Recognizing a mixed surface on arsenate reductase

A protein surface that mixes hydrocarbon, exposed backbone and charged groups poses several chemical problems at once, because a partner must fit its shape while compensating for the water it displaces. Here such a surface belongs to arsenate reductase from Pseudomonadota, and the partner is an 84-residue minibinder. All structures and binding changes are computed predictions rather than measurements.

Target sequence: MTELVKIYHNPACGTSRNTLALIRHAGFEPIVIEYLQTPPSKDELIQLIKDSNLTVREAIRKNVDPYKDLEIEQDHWTDEQLIDFMVQYPILIIAHL

Starting binder: MYKYLKPYKTREVILSPSAAFDLLVSMIAFFVKSGFEFTAYEAEDGDYRVYVYIAEKGNIIYEVIVKEDDDGNKKVTIIIFKKQ

The predicted pose of the binder on its target:
């Protein structure tokens, strides 16, 4: 079943391109999710985090410029504010939601 | 991502790039043909970028982590989890 293979893909990343080619070489056409170009809506993101059994902070990617620039490490941000940042700056979303 | 689950079994090998490619191709074919849902994504291990493959069926999860070492070889870590 080709629908059983999914890749969270960044076409600007060589490792991601190589992984996509590897899946196709194995004989499968994956569902390709280009999370930086087609990010989820706010409602979709909330549901993805809930389904992943992660806290909102666990769903945030830390080693990226918006994390530092917005001072996301500070503990005064609410979950809703953090989700708003993730929608506005999709690089903040960990790739495997 | 599965840090809250207790690993059942862990296996690790260091492979040349071509051997790792062959292993990963064979692994994907086996898991998908066996009815596993298969997902691939990039992750971070400290300062290193790694690639993660998740094969899940029922209560069994295989997490395969591929990290390039300093010599250009691939360190392939296979972790098996069982959900309660």
């Amino acid at each position: 079943m080709t629908e059983l293979v999914k890749i969270y893909h960044n076409p600007a990343c060589g490792t991601s391109r190589n992984t996509l080619a590897l899946i196709r070489h194995a004989g499968f056409e994956p569902i390709v999710i280009e999370y930086l170009q087609t990010p989820p809506s706010k409602d979709e993101l909330i549901q993805l985090i809930k389904d992943s059994n992660l806290t909102v902070r666990e769903a945030i990617r830390k080693n990226v410029d918006p994390y530092k620039d917005l001072e996301i490490e500070q503990d005064h941000w609410t979950d809703e504010q953090l989700i708003d940042f993730m929608v506005q700056y999709p690089i903040l979303i960990i790739a495997h939601l | 991502m599965y840090k809250y689950l207790k690993p059942y079994k862990t296996r690790e090998v260091i492979l040349s790039p071509s051997a790792a490619f062959d292993l990963l191709v064979s692994m994907i074919a086996f898991f998908v043909k066996s009815g596993f849902e298969f997902t691939a994504y990039e992750a971070e291990d400290g300062d290193y970028r790694v690639y993660v493959y998740i094969a899940e069926k029922g209560n069994i999860i295989y997490e395969v982590i591929v990290k390039e070492d300093d010599d250009g070889n691939k360190k392939v870590t296979i972790i098996i989890f069982k959900k309660q």

At the start, the binder's first helix lies against target L22, I23, H25, A26 and F28. Its second strand pairs with the target backbone from L4 to Y8, and its third crosses target T15, S16 and T19. Each round makes its swaps in the running best, initially this design.

Round 1 makes the swaps L24W/V25M, which according to the structural model decrease binding. In the binder's helix, L24 rests on target L22, and V25 on target H25 and A26. The variant has no reliably placed complex. Larger side chains may crowd this face, but neither swap is tested alone.

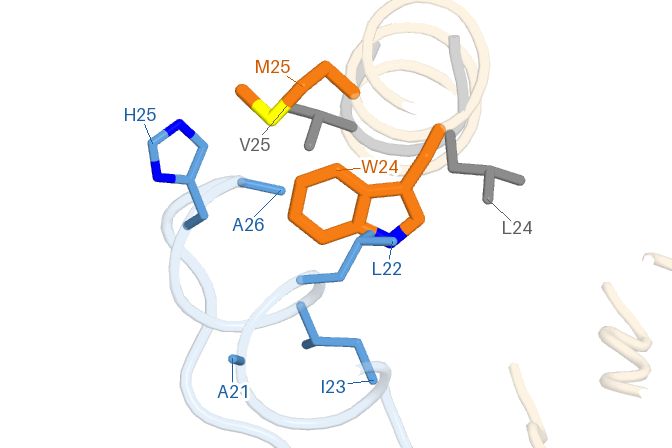
L24W/V25M laid onto the earlier pose near target L22, H25 and A26, with old side chains gray, new ones orange and target residues blue. These views use one predicted model apiece and draw its polar contacts as dashes; the text follows the consensus of the predictions, so the two can differ.

If the binder undergoes Y4W/F38R, as in round 2, its complex is predicted to form less readily. Binder loop residue Y4 only grazes target E58, whereas F38 bonds to the backbone of target L4 and K6 and covers V5. No dependable pose emerges, perhaps because arginine brings charge to a nonpolar spot in the strand pairing.

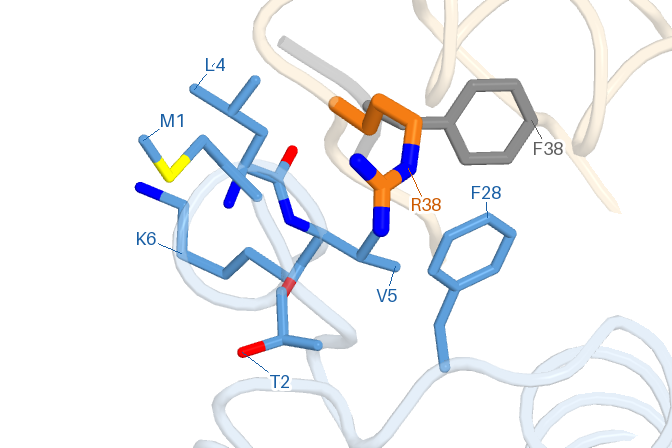
F38R laid onto the earlier pose beside target L4, V5 and K6.

Once M1Q/A40K is introduced in round 3, the modelled interaction weakens. Binder M1 had touched target H96, while strand residue A40 paired with target K6 and Y8, its methyl group against I7. The new arrangement is uncertain, but a long, charged lysine plausibly fits poorly in the methyl's place.

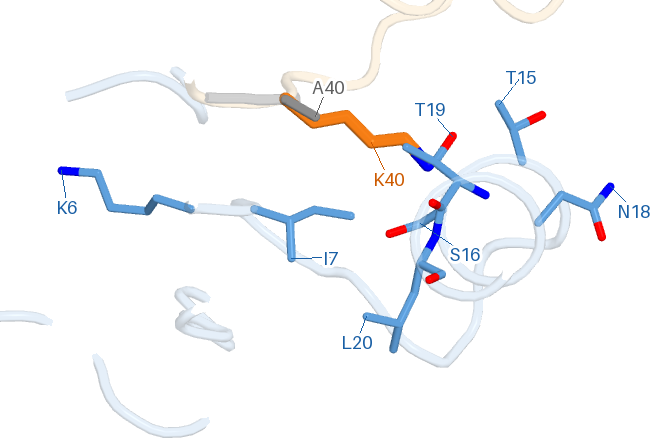
A40K laid onto the earlier pose among target K6, I7, S16 and T19.

Introduce A29R in round 4 and what you get is a predicted improvement in binding. On the binder's helix, alanine hardly reaches target A26 and F28. Arginine lies against both and hydrogen bonds to the backbone of target H25 and A26, probably satisfying carbonyls exposed at the end of that helix. Although binder V32 loses touch with target V5, A29R is carried forward.

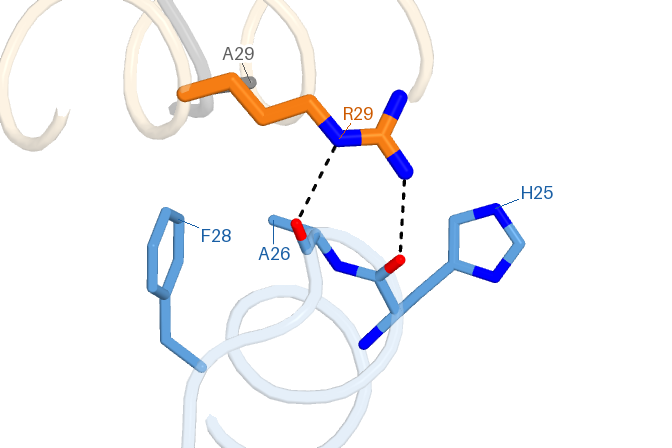
A29R beside target H25, A26 and F28.

Round 5 tries V32Y/A43W, which according to the model greatly decreases binding. Binder helix residue V32 had met target F28, and strand residue A43 target A95 and L97. The variant cannot be placed with confidence, and one or both aromatic rings may be too bulky.

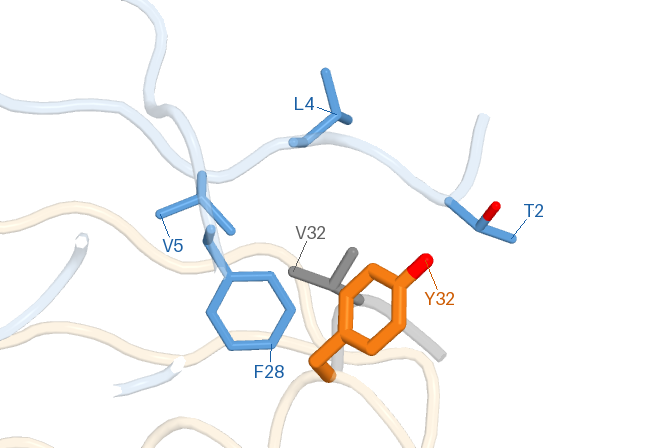
V32Y near target L4, V5 and F28.

With F38L in round 6, the complex is expected to form more readily. Leucine preserves the backbone bonds to target L4 and K6 and the contact with V5, while binder Y51 gains contact with target I7. The smaller nonpolar side chain may let the sheet settle closer. This variant becomes the running best.

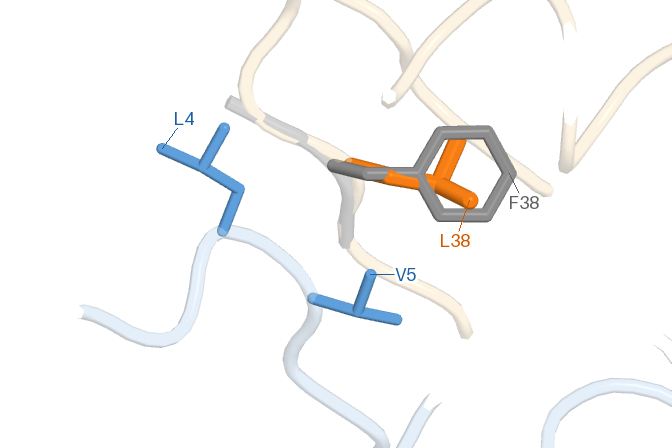
F38L beside target L4 and V5.

Once round 7 introduces R49E/V50I into the third strand, the predicted interaction strengthens. Binder R49 had touched target C13 but held its positive charge near target R61. E49 merely brushes target N63, and I50 loses valine's faint contact with target L97. Binder E42 now meets target R61, and binder E44 bonds to the backbone of target K62 and N63, though contacts with target I7, I94 and A95 lapse. Relief of repulsion is a likely explanation, but the swaps are not separated. Both are kept.

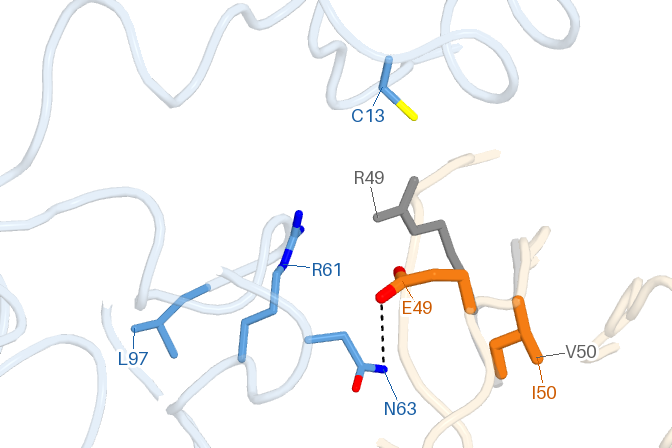
R49E/V50I with target C13, R61, N63 and L97.

Introduce R29L/E42L in round 8 and the result is a steep decline in predicted binding. Binder L29 still touches target F28 but cannot make arginine's hydrogen bonds. On the second strand, E42 had a hydrogen bond to target Y35 and a salt bridge to R61, whereas leucine rests on target C13 and T15. Nonpolar contact seems a poor exchange for these polar bonds.

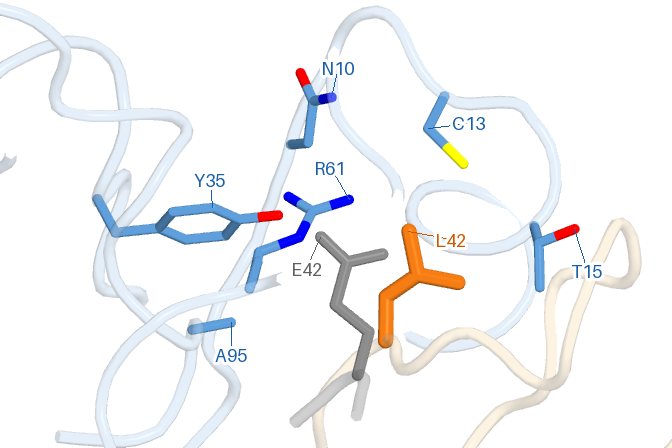
E42L among target C13, T15, Y35 and R61.

Round 9 tests E42V alone, and according to the model it decreases binding. Valine meets target T15 and S16 instead of Y35 and R61. Binder E49 gains a hydrogen bond to target T15, while binder E44 loses one to target N63. This single swap suggests that the carboxylate at position 42 matters in itself.

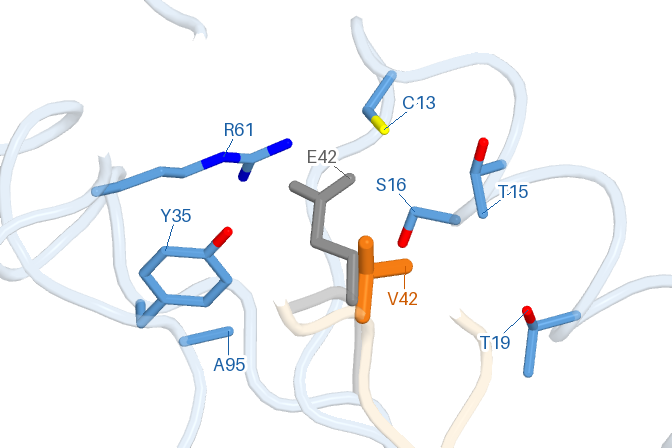
E42V among target T15, S16, Y35 and R61.

If the binder undergoes L24W/E44H, as in round 10, the complex is predicted to form less readily. Binder W24 keeps leucine's contact with target L22. In the second strand, H44 bonds to target T15 and the N63 backbone, replacing glutamate's broader hold on target R61, K62 and N63. The pose shifts, and binder I28 parts from target L22 and I23. Either swap could be responsible.

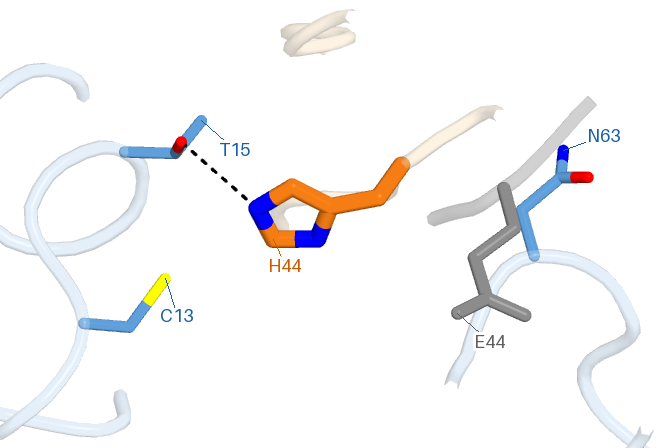
E44H near target C13, T15 and N63, with the old binder laid onto the new pose.

Once E42D is introduced in round 11, the modelled interaction persists essentially unaltered. The shorter aspartate loses some packing against target R61 but retains the salt bridge and the bond to target Y35, so charge appears to matter more than length. The running best keeps E42.

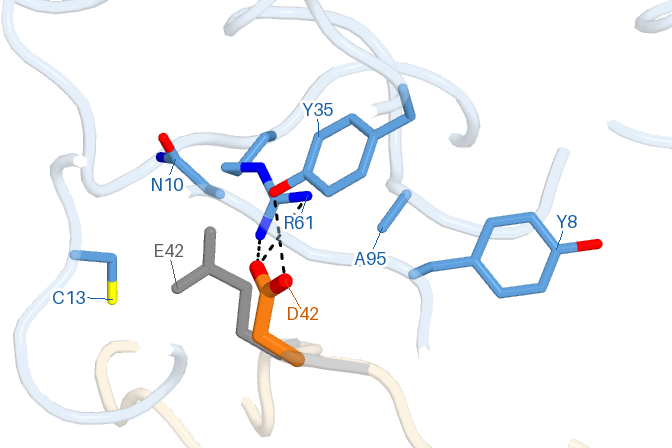
E42D near target N10, Y35 and R61.

Introduce F36G/L38R in round 12 and what follows is a large decline in predicted binding. Binder loop residue F36 had only skimmed target L4, while L38 covered target V5 within the strand pairing. No reliable pose remains. Glycine may loosen the loop, and arginine again puts charge at a nonpolar contact.

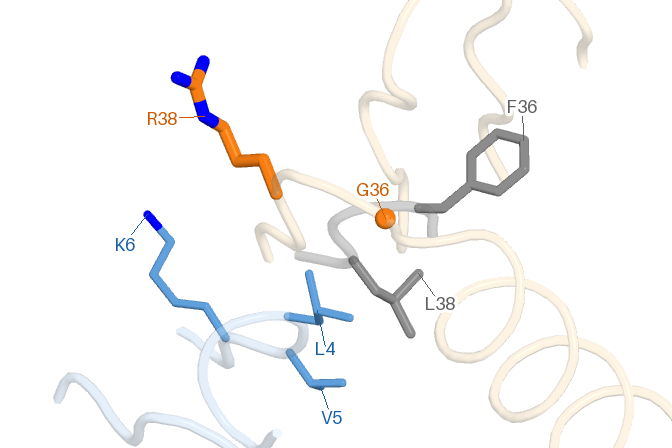
F36G/L38R laid onto the earlier pose beside target L4, V5 and K6.

Round 13 combines L38R/Y53W, which according to the model sharply decreases binding. Besides replacing the leucine against target V5, it enlarges the third-strand ring that rests on target T19. The new contacts are uncertain. Arginine at binder position 38 has now fared poorly with different partners, which implicates it without isolating it.

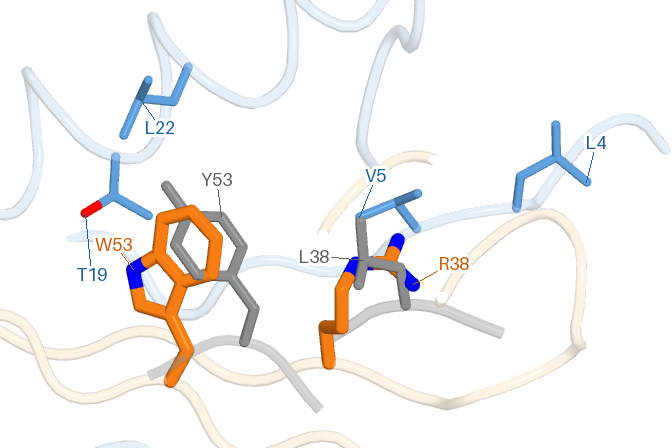
L38R/Y53W with target L4, V5, T19 and L22.

With K33N/T39E in round 14, the complex is expected to form more readily. Binder helix position 33 goes from no stable contact to a glancing one with target F28. Strand residue T39 had leaned on target Y8, and glutamate instead forms a salt bridge with target K6. That charge pair is the likelier contributor, though untested alone, and both swaps join the running best.

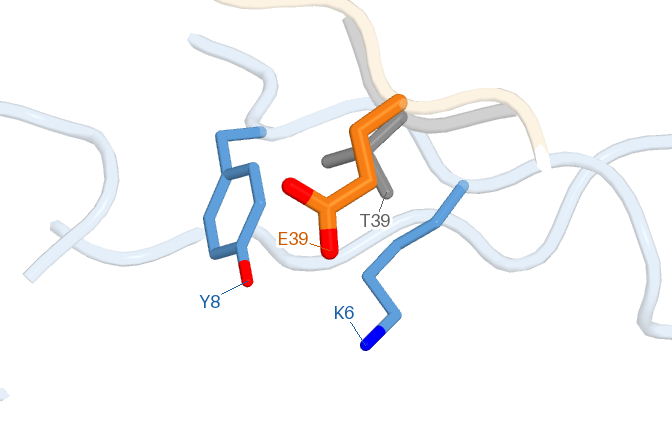
T39E beside target K6 and Y8.

Once round 15 introduces E42R, the predicted interaction weakens greatly. The bonds to target Y35 and R61 give way to a positive charge beside R61, and binder E39 and E44 lose their links to target K6 and K62, respectively. Repulsion would explain why arginine costs more than neutral valine.

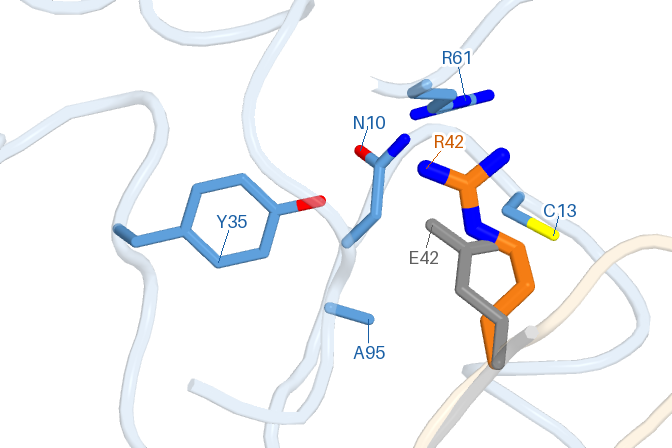
E42R near target C13, Y35 and R61.

Introduce K3I/Y48S in round 16 and there is no appreciable shift in predicted binding. Binder loop residue K3 gives up its salt bridge to target E58, and third-strand position 48 stays at the fringe of target N63. That bridge seems to contribute little, unless the swaps offset each other. Neither is kept.

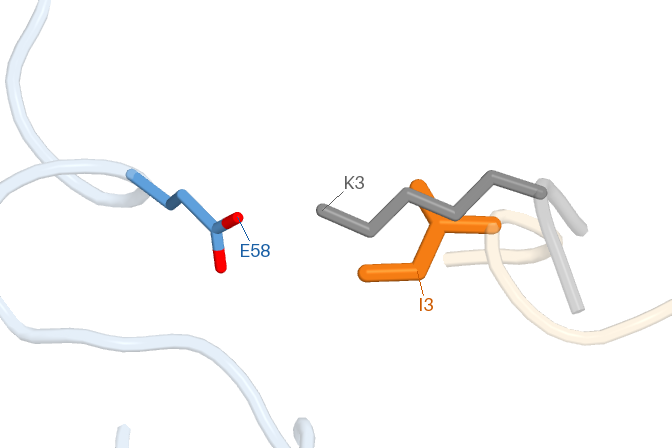
K3I with target E58.

Round 17 makes the swaps I28L/E49K, which according to the model greatly decrease binding. In the running best, helix residue I28 nestles among target L22, I23, A26 and F28, and E49 by now has a salt bridge to target R61 and a hydrogen bond to N63. The variant has no trustworthy pose. Lysine probably restores repulsion, and leucine's different branching may also hurt.

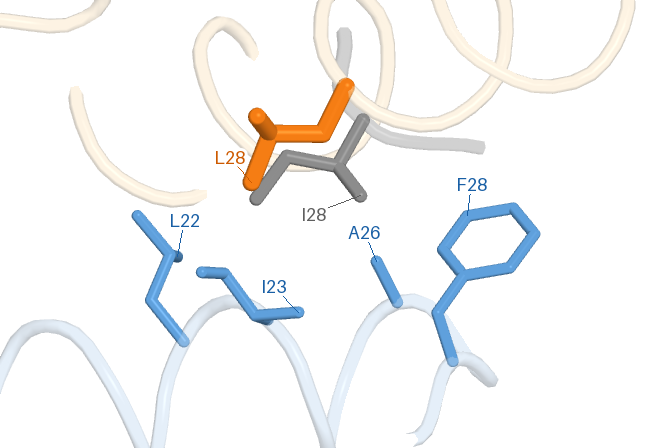
I28L laid onto the earlier pose among target L22, I23, A26 and F28.

If the binder undergoes L38V/I54E, as in round 18, its complex is predicted to form more readily. Valine maintains the pairing with target L4 and K6 and the contact with V5. Third-strand position 54, previously without a steady partner, just reaches target H96. Binder E39 gains a hydrogen bond to that histidine and contact with target Y8. The strands may seat better, though neither swap can claim the credit alone. Both are kept.

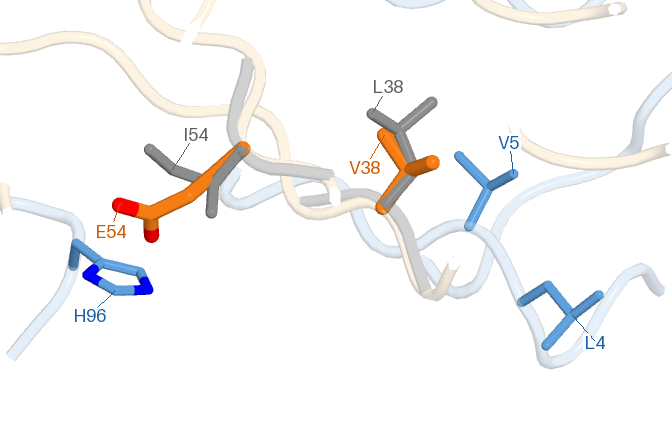
L38V/I54E with target L4, V5 and H96.

The round 18 variant is the best overall, with a confidently modelled interface and far better predicted binding than the start, from which it differs by A29R/K33N/F38V/T39E/R49E/V50I/I54E.

Final binder: MYKYLKPYKTREVILSPSAAFDLLVSMIRFFVNSGFEVEAYEAEDGDYEIYVYEAEKGNIIYEVIVKEDDDGNKKVTIIIFKKQ

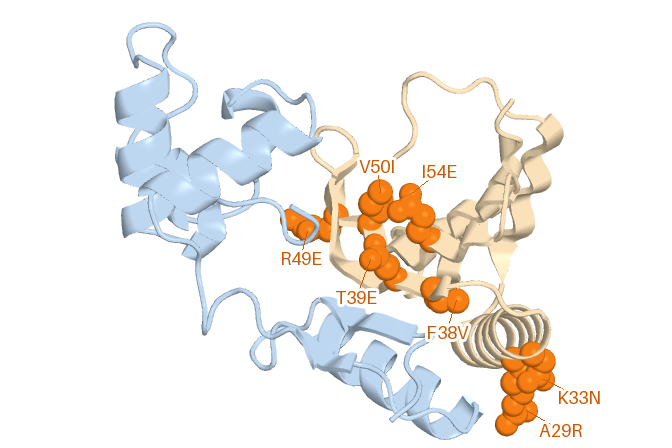
The whole final complex, with the target pale blue, the binder pale orange and side chains that differ from the start as orange spheres.

Against this target, the predictions favor a binder strand that pairs with target L4 through Y8, with a compact aliphatic residue at 38, alanine at 40 and an acid at 39 facing target K6. On the binder's helix, they favor keeping nonpolar F21, L24, V25, I28 and V32 against the target patch from L22 to F28, with arginine at 29 reaching the backbone of target H25 and A26. Around target R61 they favor acids: glutamate or aspartate at binder position 42 and, on the evidence of paired swaps, glutamate at 44 and 49. Binder Y51 and Y53 complete the interface over target T19.

The predictions most clearly disfavor removing or reversing the negative charge at binder position 42. Paired swaps also argue against positive charge at 38, 40 and 49, and against added bulk at 24, 25, 32 and 43.